The starting design is a 63-residue helical minibinder modelled against a bacterial DUF1788 domain-containing protein.

Target: MTGTLFTDVSLDRSIAALRSDLLEASGPKISTMRNYRFAILVYDPTEEFKLRRLIRNLSDDLKGGGWNVRSISLHQLLLNRIKAEDPKLIESTIRMEHRLYERDPDRALNHLKDKLSHYIDGVDGIAKDVVNLIDEFATENPLVVNRTLVLLARTGALYPFFRSSALLKLIDGKMRNLPVVLLYPGKRQDLNALSFMGELSADRDYRPRIYS

Starting design: SKKIKIKLFIVKYYYAILEIAYKDDEEKVEKAFNLYQKVMFNIDKYDEETIEKFLKQFEKEFK

Predicted starting complex, target first:
């Protein structure tokens, strides 16, 4: 039997490995670098509901052991920013895009990318929301940093615009020493390269530990 | 072409999300998200006819 270097690994095993590293006696060890506590858990997007169930079970187990656990939905952060827009602006944007859709799908997609890029990749977009939420969570729980977990979830909703490397650059140094795990729908192509949803060119970042 | 239909599906998804964000319909958002993610993960495996079927399904359910 021959497979690729990164053949499918049981999601149960990935979560068990993550759990073990979080529970290390000296504090969470979810990275190969000192004072760096960001990791990525890669999962097959077709297993989204299994992932959610296993993550809920992990969260419940940790909370039973005295942990504070917070899940941040990147999809909800995007929706919140859209909801904050003037509804008339959104309605006019939708009408214009329906006209572009009928005539030129490439232009429609590029216009959509331009409208969304500042939310998804911008310094004042969802990365800022993530930083603010982490800061709030750390401030609320200052004495239990080693027993506080932040999960970044629902990233598949941001395909094809999301890049984990872009998010990491914007939140780097701003995670208040909390363990932060990005739930990443995609494929691991080598030890440090990820393919979002199996479609995009691999993102490369050598600092996070990757559970897959 | 297949690439055109993929682009149309992405565009359709995001306009559905833009429209329903104000309605606070979490169930509809999750349904749209789940169909979108499932289709896009397997997009390389589908022929043009199959992607067209998913596009029509999405339009019917989420306008």
């Amino acid at each position: 039997m021959t497979g690729t270097l990164f053949t499918d690994v049981s999601l149960d095993r990935s979560i068990a490995a993550l759990r073990s590293d979080l529970l290390e006696a000296s504090g969470p060890k979810i990275s190969t670098m000192r004072n760096y506590r960001f990791a990525i858990l890669v999962y097959d997007p077709t297993e989204e509901f299994k992932l959610r169930r296993l993550i809920r079970n992990l969260s419940d187990d940790l909370k039973g052991g005295g942990w504070n656990v917070r899940s941040i939905s990147l999809h909800q952060l995007l929706l919140n920013r859209i909801k904050a827009e003037d509804p008339k602006l959104i309605e006019s944007t939708i009408r214009m895009e329906h006209r572009l859709y009928e005539r030129d799908p490439d232009r429609a997609l590029n216009h959509l990318k331009d409208k969304l890029s500042h939310y998804i990749d911008g310094v004042d977009g969802i990365a800022k929301d993530v930083v603010n939420l982490i800061d709030e969570f750390a401030t609320e729980n200052p004495l239990v940093v080693n027993r506080t977990l932040v999960l970044l979830a629902r990233t598949g909703a941001l395909y094809p615009f999301f890049r984990s490397s872009a998010l990491l650059k914007l939140i780097d140094g701003k995670m208040r020493n909390l363990p932060v795990v990005l739930l990443y729908p995609g494929k691991r192509q080598d030890l440090n390269a990820l393919s979002f949803m199996g479609e995009l060119s691999a993102d490369r970042d050598y600092r996070p530990r990757i559970y897959s | 072409s297949k690439k055109i239909k993929i682009k149309l599906f992405i565009v359709k998804y995001y306009y559905a999300i833009l429209e329903i964000a104000y309605k606070d319909d979490e169930e509809k958002v999750e349904k749209a998200f789940n169909l979108y993610q499932k289709v896009m993960f397997n997009i390389d495996k589908y022929d043009e006819e199959t992607i067209e079927k998913f596009l029509k399904q999405f339009e019917k359910e989420f306008k």

The binder's first helix lies along a largely hydrophobic target surface that includes Ile94, Leu109 and Leu112, while its second runs past the target's Pro45, Leu79 and Tyr159. All structures and binding effects here are computed, and none has been tested experimentally. In each trial, the changed residues are the binder's and the partners they touch are the target's.

The binder's Tyr22, in a loop, rests on Pro87 and Ile90. In the model, does Y22Q tighten or loosen the complex? It tightens it, and this becomes the working design. Gln22 keeps both contacts and hydrogen-bonds to the backbone of Ile82 and Glu85, while the binder's Tyr13 gains a bond to His75. The benefit may lie in overall seating more than in any one bond.

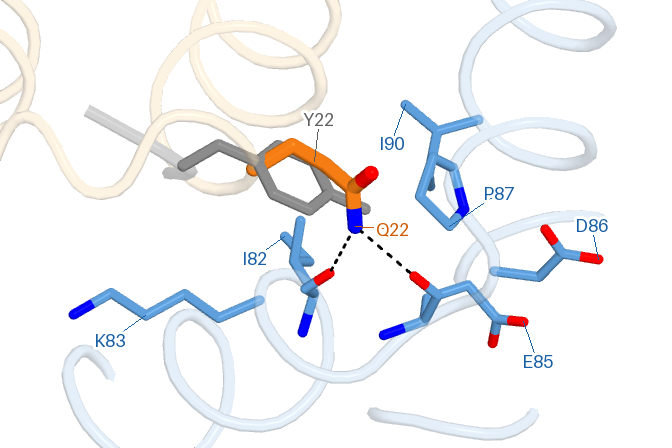
Y22Q near the target's Ile82, Glu85, Pro87 and Ile90, with the old side chain gray, the new one orange and target residues blue. Only one of the repeated predictions is pictured each time, with dashes for its possible hydrogen bonds; the discussion ignores those that don't recur across predictions.

Ile10 packs against Leu109 and Pro160, and Tyr36 hydrogen-bonds to the backbone of Tyr159. Would I10Y and Y36S together be worth keeping? No, predicted binding declines. Tyr10 touches Tyr159 instead, and Ser36 has no lasting contact. Poorer packing is plausible, but neither change can be singled out.

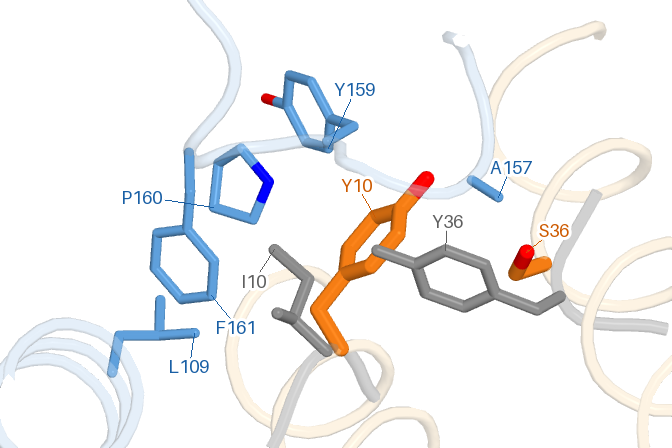
I10Y and Y36S near the target's Leu109, Tyr159 and Pro160.

Lys45, on the second helix, has no stable partner. Does K45E improve binding, or is it a liability? Neither; it is predicted to be neutral and is dropped. Glu45 also stays clear of the target, probably making the charge reversal harmless.

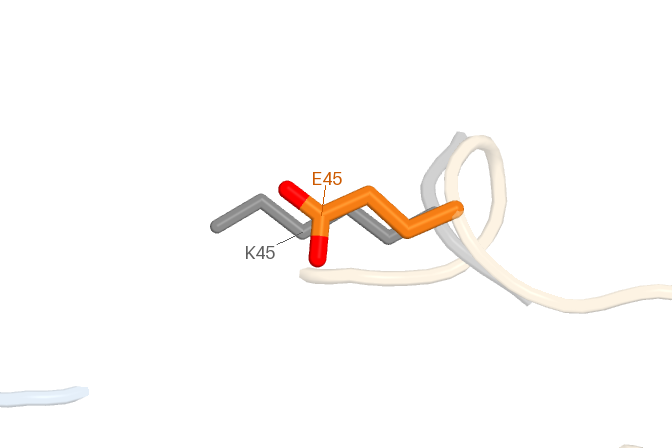
K45E, with the old binder overlaid on the new pose and no target residue close enough to draw.

Gln22 bonds to the backbone of Ile82 and Glu85 and touches Pro87 and Ile90. What happens to binding in the Q22W variant? It likely stays put, so Gln22 remains. Trp22 keeps only Ile90, but the binder's Ala21 gains a backbone bond to Lys83. Such adjustments may compensate, suggesting that glutamine's bonds are replaceable.

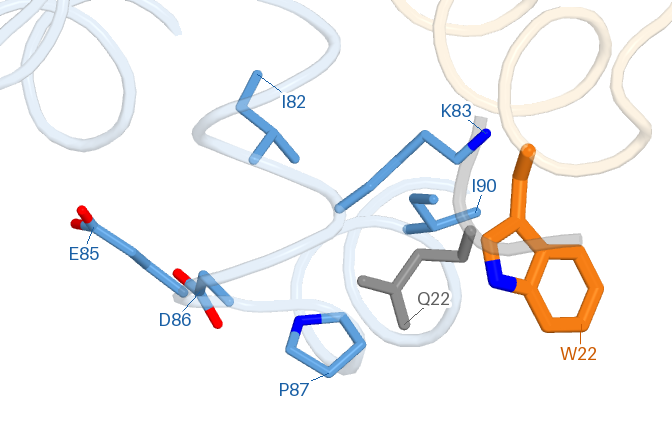
Q22W near the target's Ile82, Glu85, Pro87 and Ile90.

Tyr13 hydrogen-bonds to His75. Does Y13R tighten or loosen the modelled complex? It loosens it and is discarded. Arg13 bonds to the backbone of Ala157 instead. A flexible, charged side chain may suit this spot less than an aromatic ring.

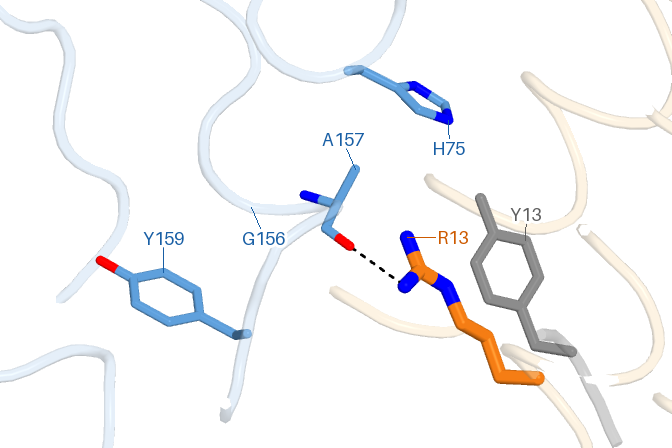
Y13R near the target's His75 and Ala157.

Glu19, on the first helix, only grazes Ile94. If E19R were adopted, would it be worth keeping? Yes, predicted binding improves, and it joins the working design. Arg19 packs on Ile94 and forms a salt bridge with Glu97. Its long stem and positive tip probably suit a hydrophobic patch beside an acid.

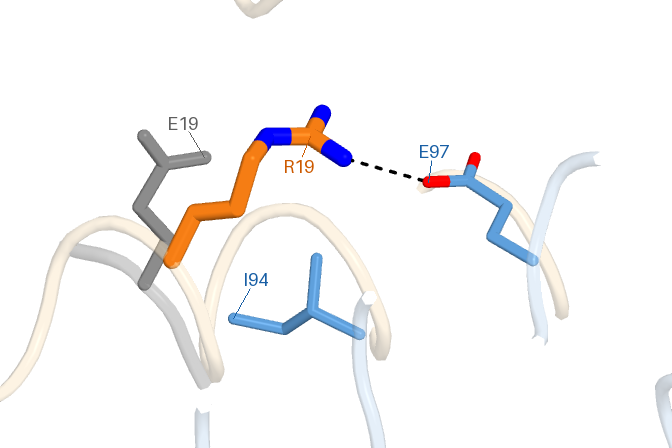
E19R beside the target's Ile94 and Glu97.

Tyr36 offers its hydroxyl to the backbone of Tyr159. Is Y36F an improvement or a liability? Neither, by prediction, so Tyr36 stays. Phe36 loses the bond and just brushes Gly156, Ala157 and Tyr159. The hydroxyl seems dispensable when the ring remains.

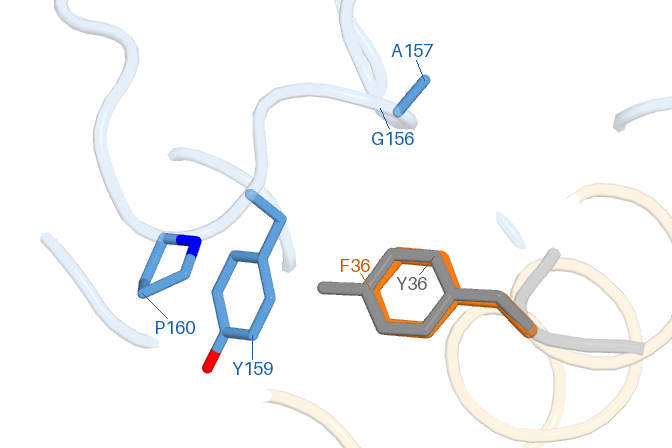
Y36F near the target's Gly156, Ala157 and Tyr159.

Leu8 lies against Tyr101 and Pro105. What happens to binding with L8E? It is expected to hold steady, and the change is set aside. Glu8 keeps both contacts and hydrogen-bonds to Tyr101, while the binder's Glu59 loses its bond to that residue, perhaps an even trade.

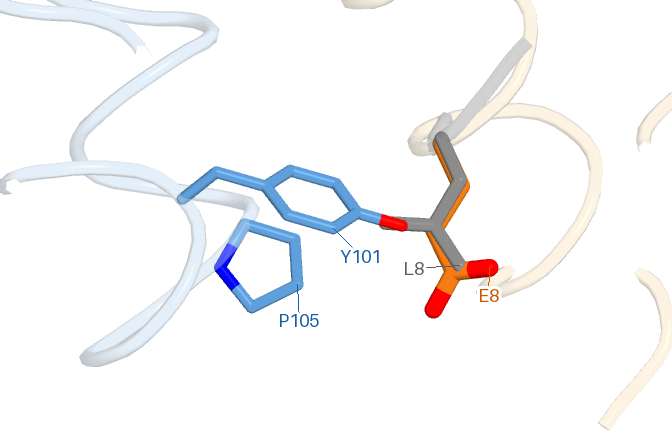
L8E beside the target's Tyr101 and Pro105.

Ile17 makes only glancing contact with Leu79 and Ile82. Does I17Q tighten or loosen the complex? Neither; the modelled strength is about the same, and Ile17 stays. Gln17 bonds to His75, but the binder's Tyr15 loses its hold on His111 and its Arg19 loses the salt bridge, so the effects may cancel.

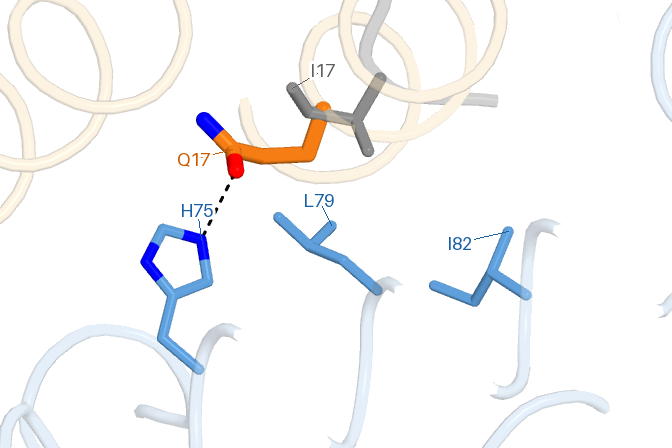
I17Q near the target's His75, Leu79 and Ile82.

Lys12 pairs with Glu97 and touches Tyr101, while Tyr15 packs among Thr93, Ile94, Glu97, His111 and Leu112, hydrogen-bonding to His111. Would K12R with Y15F be worth adopting? No, computed binding declines. Arg12 keeps only Tyr101, Phe15 keeps only Glu97, and the binder's Arg19 loses its salt bridge. This thinner network probably explains the decline, though either change could be responsible.

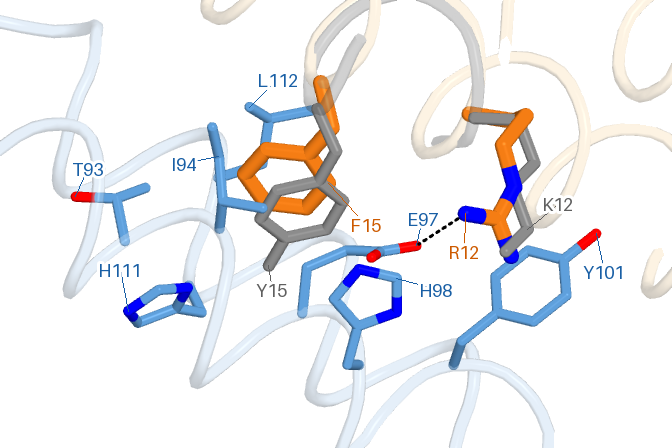
K12R and Y15F near the target's Ile94, Glu97, Tyr101 and His111.

Asn34 now has no steady partner, while Phe41 packs on Pro45, Glu48 and Gly156 and shares a backbone bond with Thr46. Do N34D and F41N together help binding, or are they a liability? They improve predicted binding, and both enter the working design. Asp34 forms a salt bridge with Arg154, and Asn41 touches only Pro45. The new charge pair is a plausible reason, but the two contributions cannot be separated.

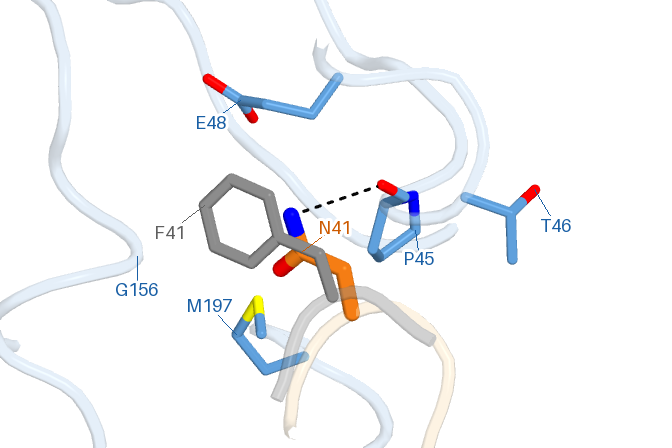
F41N near the target's Pro45, Thr46, Glu48 and Gly156.

Asn41 rests on Pro45. What happens to binding in the N41D variant? It likely stays level, so Asn41 remains. Asp41 keeps that contact but sits near the similarly charged Glu48. Any repulsion may be mild, or offset by the binder's Lys45 now reaching Thr46.

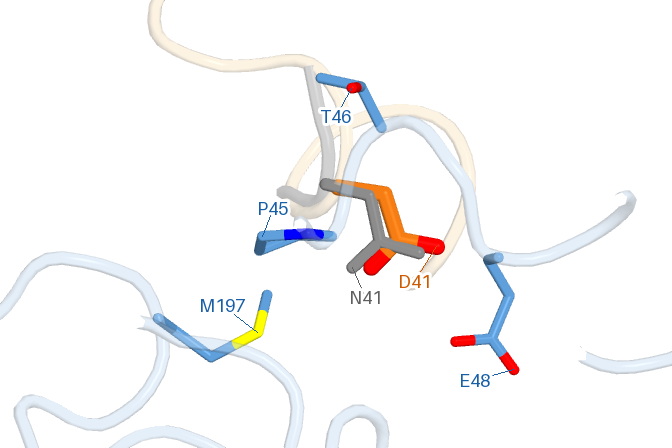
N41D near the target's Pro45, Thr46 and Glu48.

Tyr13 now bonds to the backbone of Ala157. In this setting, does Y13R tighten or loosen the modelled complex? It loosens it greatly and is discarded. Arg13 packs on Ala157 and bonds to the backbone there and at Tyr159, but the binder's Tyr36 and Gln37 lose their packing on Ala157. Arginine may crowd its neighbors or be costly to shield from water.

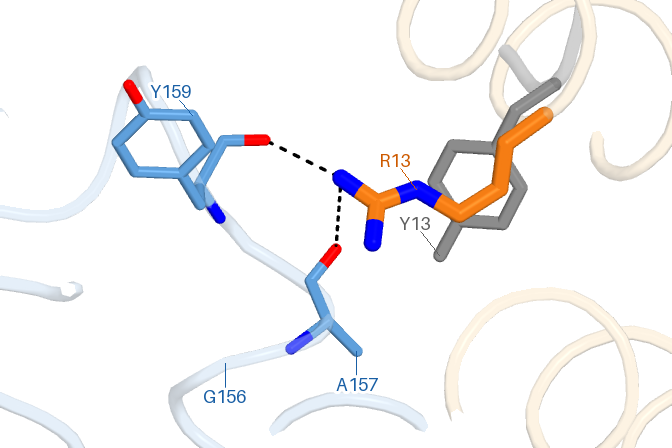
Y13R near the target's Gly156, Ala157 and Tyr159.

Ala21, at the end of the first helix, sits against Ile82. Would A21W be worth keeping? No, predicted binding falls. Trp21 touches Leu79, Ile82 and Lys83 and bonds to the Leu79 backbone, but the binder's Leu18 leaves Ile90 and its Glu26 leaves Lys83. The bulky ring may wedge the surfaces apart.

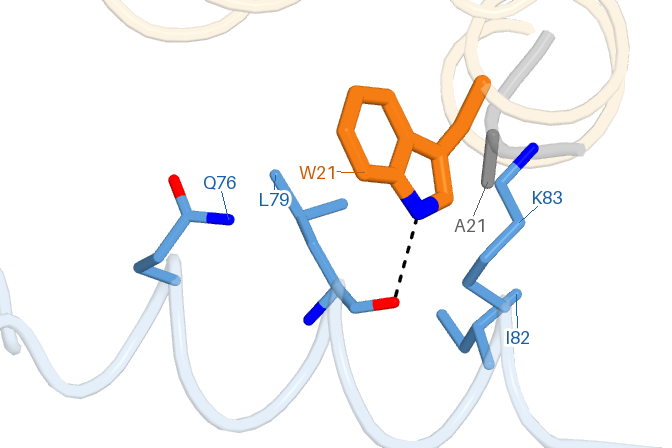
A21W beside the target's Leu79, Ile82 and Lys83.

Val11 nestles among Tyr101, Ala108, Leu109 and Leu112, while Ile17 skims Ile82. Do V11A and I17S together improve binding, or are they a liability? They are a large predicted liability and are dropped. Ala11 reaches only Tyr101, and Ser17 has no lasting contact. A hollow left by valine is a likely cause, although the serine may contribute.

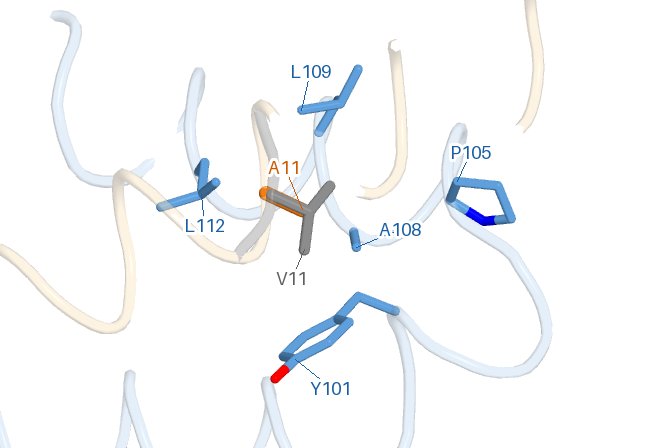
V11A among the target's Tyr101, Ala108, Leu109 and Leu112.

Lys12 forms a salt bridge with Glu97 and leans on Tyr101. What happens to binding with K12R alone? It likely goes down, so Lys12 stays. Arg12 keeps both contacts and adds a hydrogen bond to Tyr101, so local contacts do not explain the decline, though the binder's distant Asp34 loses its bridge to Arg154. The earlier decline with K12R and Y15F therefore need not have come from Y15F.

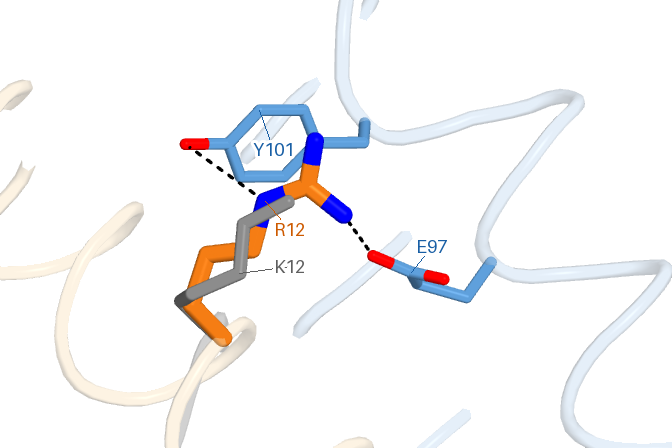
K12R beside the target's Glu97 and Tyr101.

With Lys12 still touching Glu97 and Tyr101, does K12L tighten or loosen the complex? Neither; modelled binding barely moves, and the change is not kept. Leu12 packs on Tyr101 without a salt bridge. That bridge seems optional, perhaps because the binder's Arg19 also pairs with Glu97.

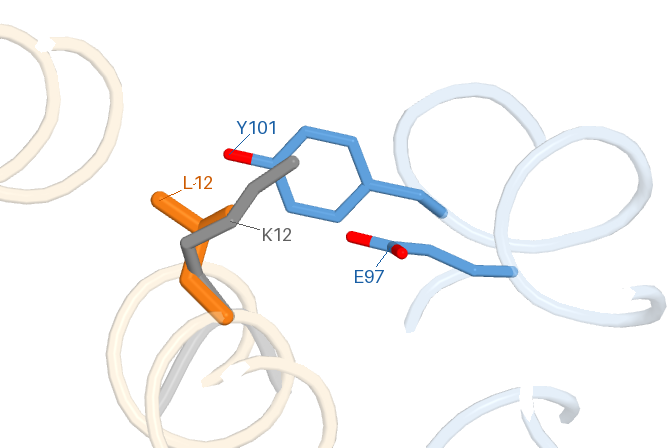
K12L beside the target's Glu97 and Tyr101.

Glu26 pairs with Lys83, and Leu55, on the third helix, lightly touches Tyr101. Would E26A and L55M together be worth keeping? Not especially; predicted binding barely changes, and the working design stands. Neither new residue holds a target contact, suggesting that the old ones add little, unless their effects cancel.

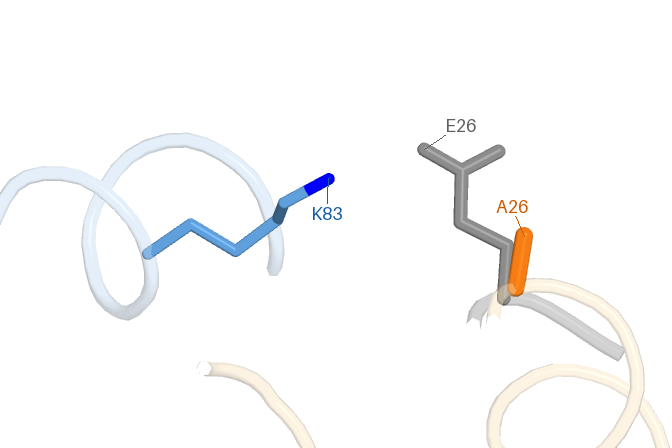
E26A near the target's Lys83.

The best design overall carries Y22Q, E19R, N34D and F41N. It is predicted to bind far better than the starting design, with a confidently modelled interface.

Final design: SKKIKIKLFIVKYYYAILRIAQKDDEEKVEKAFDLYQKVMNNIDKYDEETIEKFLKQFEKEFK

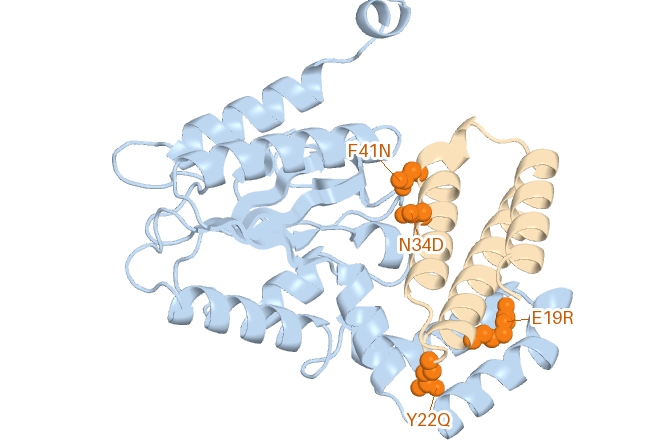
The final complex, with the target pale blue, the binder pale orange and side chains that differ from the start as orange spheres.

What does this target want from a binder? The predictions favor a first helix that fills its hydrophobic surface. The binder's Ile10, Val11, Tyr15 and Leu18 supply much of that packing, and its Tyr14 both packs on the target's Leu112, Leu116 and Phe161 and bonds to the backbone from Ala157 to Tyr159. These roles rest on modelled contacts, since none of the five was changed alone. On the second helix, the binder's Phe33 covers the target's His75 and Leu79, and either tyrosine or phenylalanine serves at position 36.

Around this core, the predictions favor Arg19 facing the target's Glu97, glutamine or tryptophan at 22, lysine or leucine at 12, and Asp34 facing the target's Arg154, together with a small polar residue at 41. They disfavor arginine at binder positions 12 and 13, tryptophan in place of Ala21, shrinking 11 and 17 together, and combining Tyr10 with Ser36. An extra hydrogen bond is no assurance of better predicted binding, especially when it comes at the expense of other contacts.